Researcher: The target is the DUF2019 domain-containing protein from Butyricimonas virosa: MRKIKNVEDALILFESNVDIIHECSKSGNYRKGNRAYDHVETIVKYLLENNAIESLKTFYESSDLYLRLSAAVYLAPLDSENCYKIIKEIMDADEGWASFDAKYTLKEWSKLSDPKVYDRILAK

The starting nanobody, numbered sequentially, is: QVKLQESGGGLVQPGESLTLSCAVSVRDEDDQVMGWYRQAPGKQREMVASIMDVGLTLYLDSVKGRFTVSRDNTKNTVKLQMNSLKPEDTAIYYCNASEMEVRKRIYYWGQGTQVTVSS

Predicted complex (target, then binder):
Amino acid sequence: MRKIKNVEDALILFESNVDIIHECSKSGNYRKGNRAYDHVETIVKYLLENNAIESLKTFYESSDLYLRLSAAVYLAPLDSENCYKIIKEIMDADEGWASFDAKYTLKEWSKLSDPKVYDRILAK
Amino acid sequence: QVKLQESGGGLVQPGESLTLSCAVSVRDEDDQVMGWYRQAPGKQREMVASIMDVGLTLYLDSVKGRFTVSRDNTKNTVKLQMNSLKPEDTAIYYCNASEMEVRKRIYYWGQGTQVTVSS
Repeated sequence: MRKIKNVEDALILFESNVDIIHECSKSGNYRKGNRAYDHVETIVKYLLENNAIESLKTFYESSDLYLRLSAAVYLAPLDSENCYKIIKEIMDADEGWASFDAKYTLKEWSKLSDPKVYDRILAK
Repeated sequence: QVKLQESGGGLVQPGESLTLSCAVSVRDEDDQVMGWYRQAPGKQREMVASIMDVGLTLYLDSVKGRFTVSRDNTKNTVKLQMNSLKPEDTAIYYCNASEMEVRKRIYYWGQGTQVTVSS
């Protein structure tokens, strides 16, 4: 992954890597998908270090359900009630990988929404 | 560890049916996603069908209505019923299991079984 220049660039990279993860789920290219997951954590760490994690809220209303899901996942420690509603709406849409992954996400909700998640990401 | 073994591939005529089966030797949790991917020569591997422990399914659009994925949690098996087979369904079919952590998916693969539909 290229060097993150600023918050706007971090958001572009976030969207790009989330798209790679989505396509790798469809193709089963797990090595590329896992690298894209690692890139997303690096981007989220950058956003946390720059007090800009809330910039991911720009994706809450995306027409791309997978991008909405992914943003809600990383905002859950901060915005748990709103993120739960968003993820549940995606699950209830019953459409493709996004809805499938939303169901798994809600099974792990207590882990996902734990405020200590950010401490773990920052420690990497 | 999760180990997967496919069976049921073969050579068939267009319009015929096949059933693929996959035995999983060890499962980690109740929440594994299992399913089938395929790869035709010169093409990228693609998801064909996926199934959760509670029977929720997801299908590749081109196989909807023709293919059915199912799982038997008591025998730790997943099956793919393939009806109305077409030459474009010719591929190596891979059984898949995956575990989902909050941010990352971990994949396990079978060795693959060849399905050939005569043209």

Modeller: All structures and binding outcomes here are computer predictions, not measurements.

Researcher: What do M52I and R103E do to the nanobody?

Modeller: Predicted affinity decreases sharply. Binder Met52 originally rests against target Phe100, Lys103 and Tyr104, and binder Arg103 forms a salt bridge with target Glu41. Reversing that charge could cause repulsion, but the variant has no reliable pose to show which mutation matters.

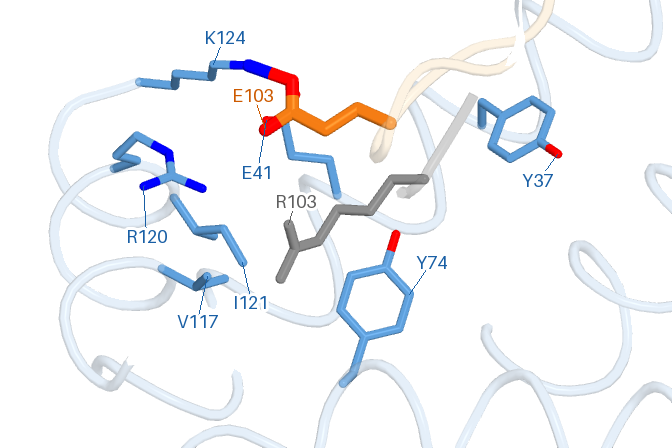
R103E near target Glu41 and Tyr74, with the old side chain gray, the new orange and target residues blue. Here and below, any dashes link polar atoms that lie close in one sampled model; the text counts only contacts that most of the models share.

Researcher: What about L58V, R103K and K104V?

Modeller: They are predicted to diminish binding relative to the start. Binder Val58 keeps leucine's partners, but binder Lys103 loses the salt bridge to target Glu41, and binder Val104 loses all steady contact, including the bridge to target Asp38. Either loss could contribute.

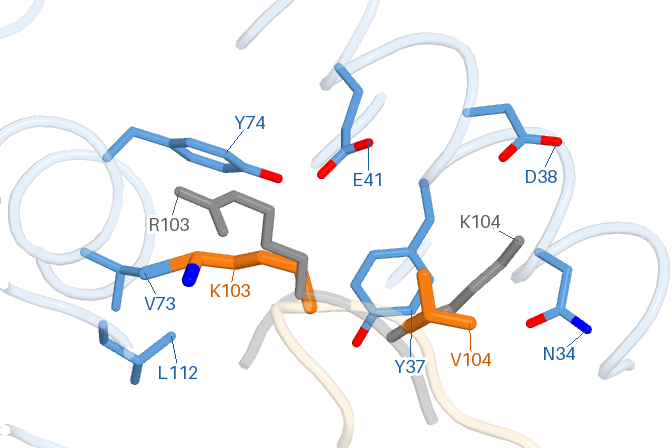
R103K and K104V near target Tyr37, Asp38 and Glu41.

Researcher: And L58Y alone?

Modeller: It is predicted to be harmless but no improvement, so the start remains the incumbent. Tyrosine covers target Gly96, Trp97 and Phe100 as leucine does, suggesting this aromatic patch accepts either side chain.

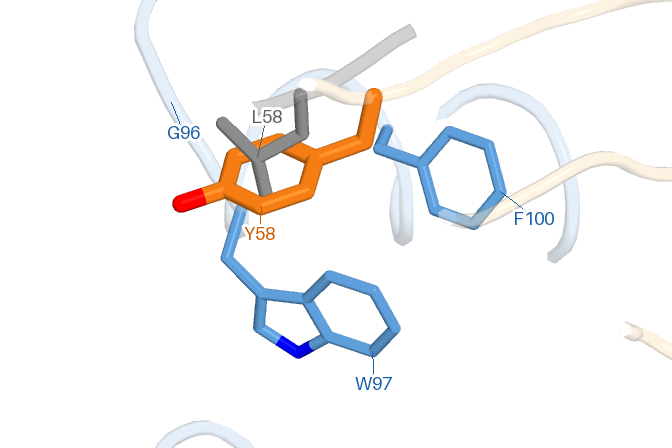
L58Y beside target Gly96, Trp97 and Phe100.

Researcher: How do I51L and R105D fare?

Modeller: They are predicted to be very harmful, and no dependable pose emerges. Binder Ile51 only grazes target Phe100, whereas binder Arg105 pairs with target Asp101. Putting two negative charges together is the likelier problem.

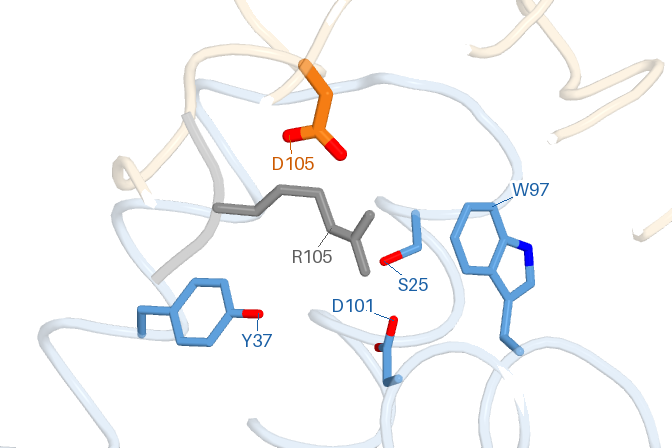
R105D, overlaid on the earlier pose, near target Trp97 and Asp101.

Researcher: What does M100Y do?

Modeller: It is predicted to boost binding, and this variant becomes the incumbent. Like methionine, the tyrosine lies against target Tyr104, but it also hydrogen-bonds to target Asp101. A ring bearing a hydroxyl plausibly suits these neighbouring aromatic and acidic residues.

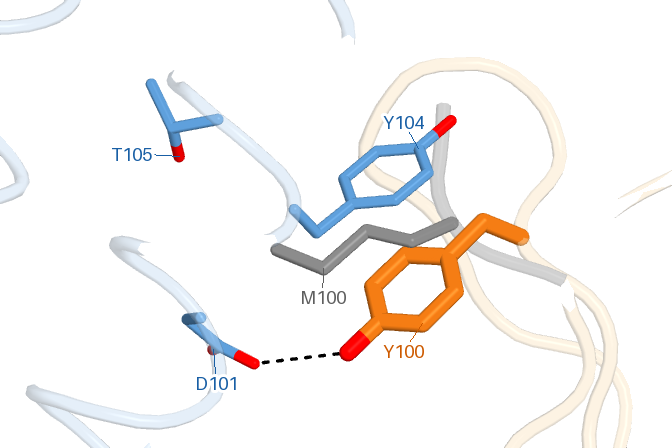
M100Y beside target Asp101 and Tyr104.

Researcher: What about adding S50Y, M52Y and R105Y?

Modeller: Predicted affinity decreases. Binder Tyr50 adds contact with target Trp97, while binder Tyr52 shifts from target Phe100 and Lys103 to Tyr104 and Lys107. Binder Tyr105 keeps a backbone hydrogen bond to target Asn34 but loses the Trp97 packing and Asp101 salt bridge, which may outweigh the new contacts.

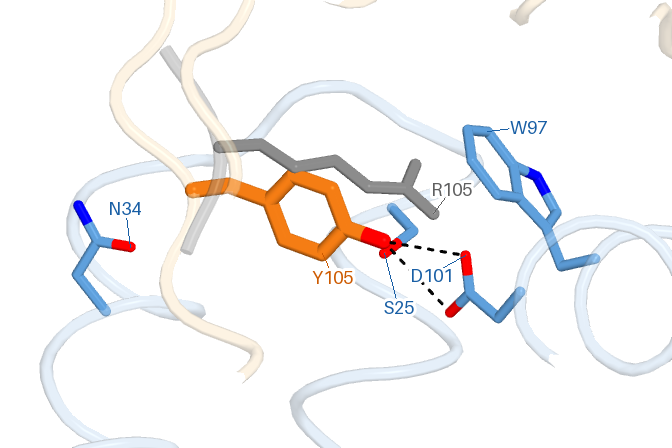
R105Y near target Asn34, Trp97 and Asp101.

Researcher: And I51F with R103M?

Modeller: The pair is predicted to diminish binding. Binder position 51 stays peripheral. The incumbent's Arg103 touches target Tyr37, Val73 and Leu112, while methionine settles among target Val73, Tyr74, Pro77 and Val117. Binder Arg105 loses its backbone bond to target Asn34, so the loop may be displaced.

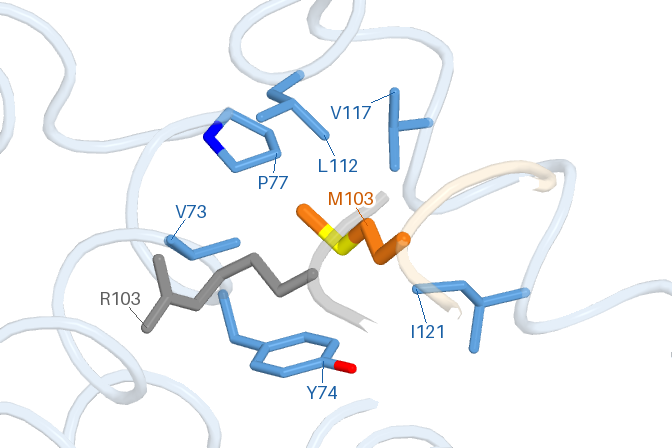
R103M near target Val73, Tyr74 and Pro77, with the old binder overlaid on the new pose.

Researcher: What do L58W and Y100P do?

Modeller: Predicted affinity decreases. Binder Trp58 still covers target Gly96, Trp97 and Phe100. Binder Pro100 stays against target Tyr104 but loses the hydrogen bond to target Asp101. Giving up tyrosine may be the cost, though neither mutation is isolated.

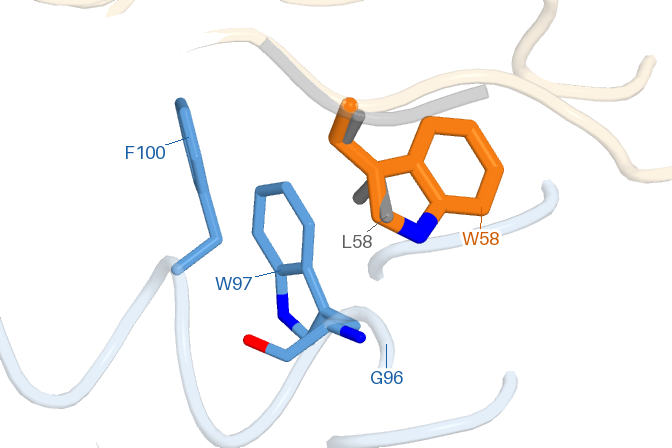
L58W beside target Gly96, Trp97 and Phe100.

Researcher: What about R103I by itself?

Modeller: It is predicted to be harmful. Isoleucine nestles among the target's hydrophobic Val73, Tyr74, Leu112, Val117 and Ile121, but binder Lys104 and Arg105 both lose contacts with target Asn34. Reaching that patch may cost the neighbouring residues their grip.

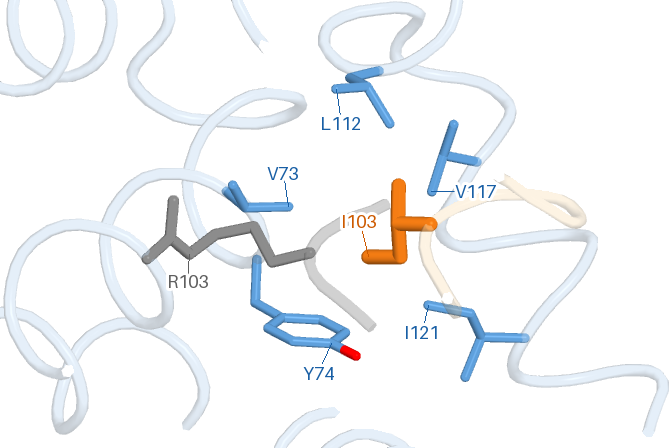
R103I near target Val73, Leu112 and Ile121, with the old binder overlaid on the new pose.

Researcher: How do S50D and R103K compare with the incumbent?

Modeller: Predicted affinity decreases. Binder Asp50 still meets target Phe100, placing a charge against a nonpolar ring, which is probably unfavorable. Binder Lys103 trades target Tyr37 for Tyr74, and binder Arg105 loses its salt bridge. Neither mutation can be singled out.

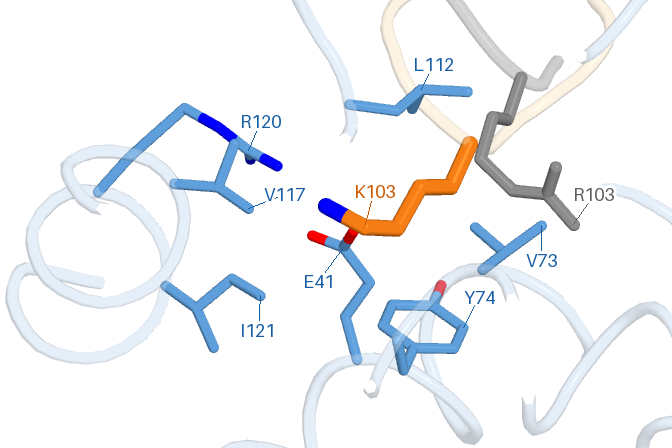
R103K near target Val73, Tyr74 and Leu112.

Researcher: What happens with V33H, L58P and R105Q?

Modeller: They are predicted to diminish binding greatly, leaving no trustworthy pose. In the incumbent, Val33 and Leu58 cover target Phe100, and binder Arg105 pairs with target Asp101. The mutations may disrupt both the nonpolar packing and the charge pairing, and proline could distort the backbone.

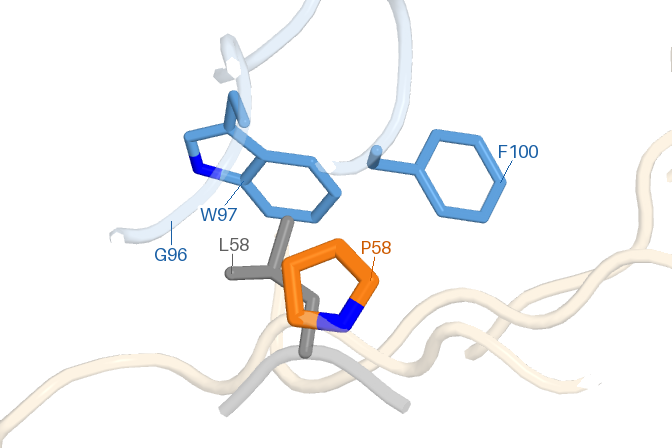
L58P beside target Gly96, Trp97 and Phe100.

Researcher: And L56S with K104Y?

Modeller: Predicted affinity increases, and both are carried forward. Binder Ser56 lets go of target Phe100 but still touches Lys103. Binder Tyr104 gives up lysine's salt bridge to target Asp38, retains target Asn34 and gains target Tyr37. Aromatic packing may more than replace the charge pair, though the mutations are not separated.

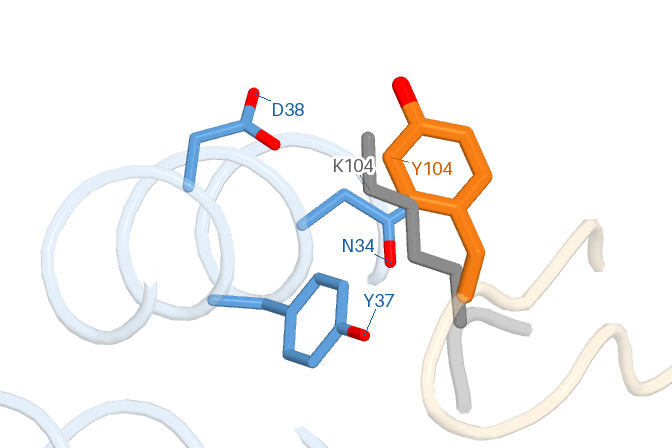
K104Y beside target Asn34, Tyr37 and Asp38.

Researcher: What about I51A, Y100N and Y104D?

Modeller: Together they are predicted to be harmful. Binder position 51 remains marginal, and Asn100 hardly reaches target Tyr104. Binder Asp104 loses the packing against target Asn34 and Tyr37 and sits near the like-charged Asp38. Losing two rings and adding repulsion is a plausible explanation.

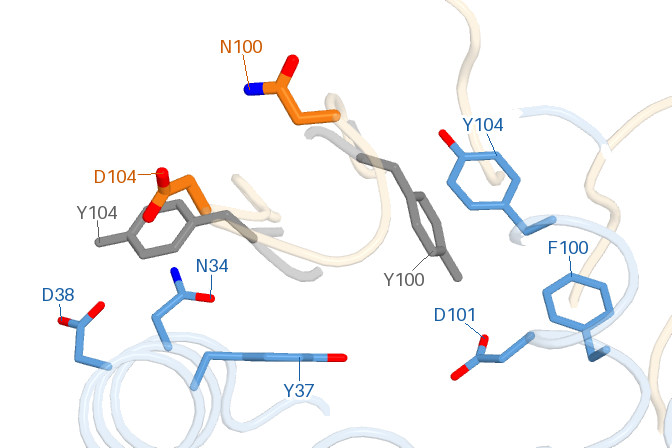
Y104D and Y100N near target Tyr37, Asp38 and Tyr104.

Researcher: How do E101D, R103G and I106Y fare?

Modeller: The combination is predicted to be helpful and becomes the incumbent. Binder Gly103 exchanges arginine's contacts with target Tyr37 and Ser70 for a backbone hydrogen bond to that tyrosine. Binder Asp101 has no lasting contact, and Tyr106 only brushes target Tyr30 and Asn34. Glycine's flexibility may help the loop settle, but the contacts do not clearly explain the gain.

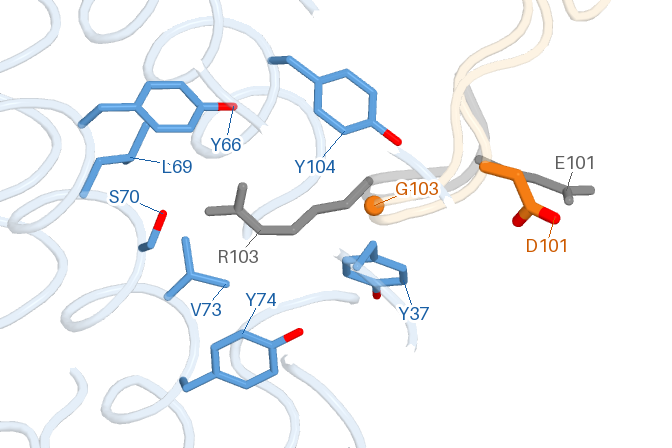
R103G and E101D near target Tyr37, Ser70 and Tyr104.

Researcher: And V33Q with R105K?

Modeller: Predicted affinity decreases steeply. Binder Gln33 keeps contact with target Phe100 and adds Trp97, while binder Lys105 preserves the bonds to target Asn34 and Asp101, so the contacts do not account for the drop. Burying a polar amide or losing arginine's broad charged group might.

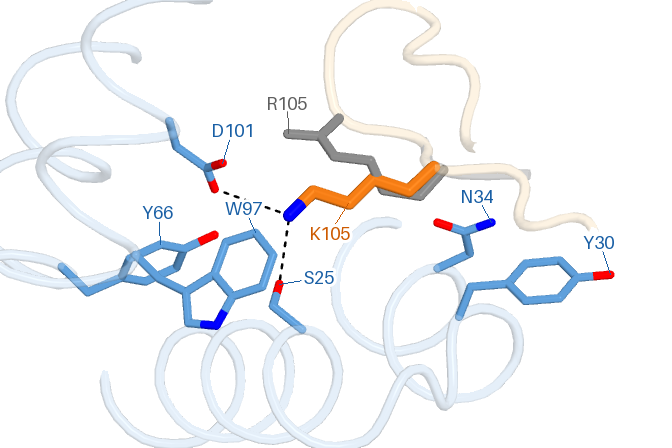
R105K near target Ser25, Asn34 and Asp101.

Researcher: Which design is best overall?

Modeller: The one carrying L56S, M100Y, E101D, R103G, K104Y and I106Y, which has a confidently modelled interface and far better predicted binding than the start: QVKLQESGGGLVQPGESLTLSCAVSVRDEDDQVMGWYRQAPGKQREMVASIMDVGSTLYLDSVKGRFTVSRDNTKNTVKLQMNSLKPEDTAIYYCNASEYDVGYRYYYWGQGTQVTVSS

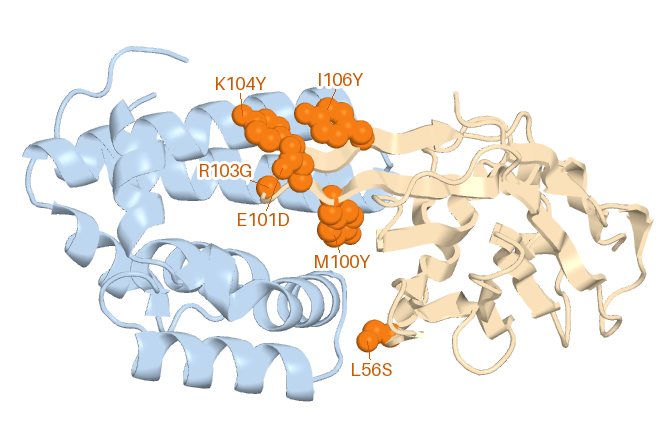
The final complex, with the target pale blue, the binder pale orange and mutated side chains as orange spheres.

Researcher: What does this target want from a binder?

Modeller: The predictions favor nonpolar cover for target Trp97 and Phe100, supplied by binder Val33, Met47, Met52 and Leu58, with tyrosine tolerated at 58. The binder's framework Tyr37, Arg45 and Met47 hydrogen-bond to the target backbone from Ser25 to Gly28, and binder Asp53 pairs with target Lys107.

In the binder's CDR3 loop, they favor tyrosine at 100 against target Tyr104, the only gain isolated to one mutation, although its hydrogen bond does not persist. The best design also has glycine at 103, tyrosine at 104 against target Asn34, Tyr37 and Asp38, and arginine at 105 facing target Asp101. Every variant replacing that arginine fares worse, though always alongside other mutations.

The predictions argue against acidic residues at binder positions 103 to 105, hydrophobic side chains at 103 and, more tentatively, polar replacements for Val33.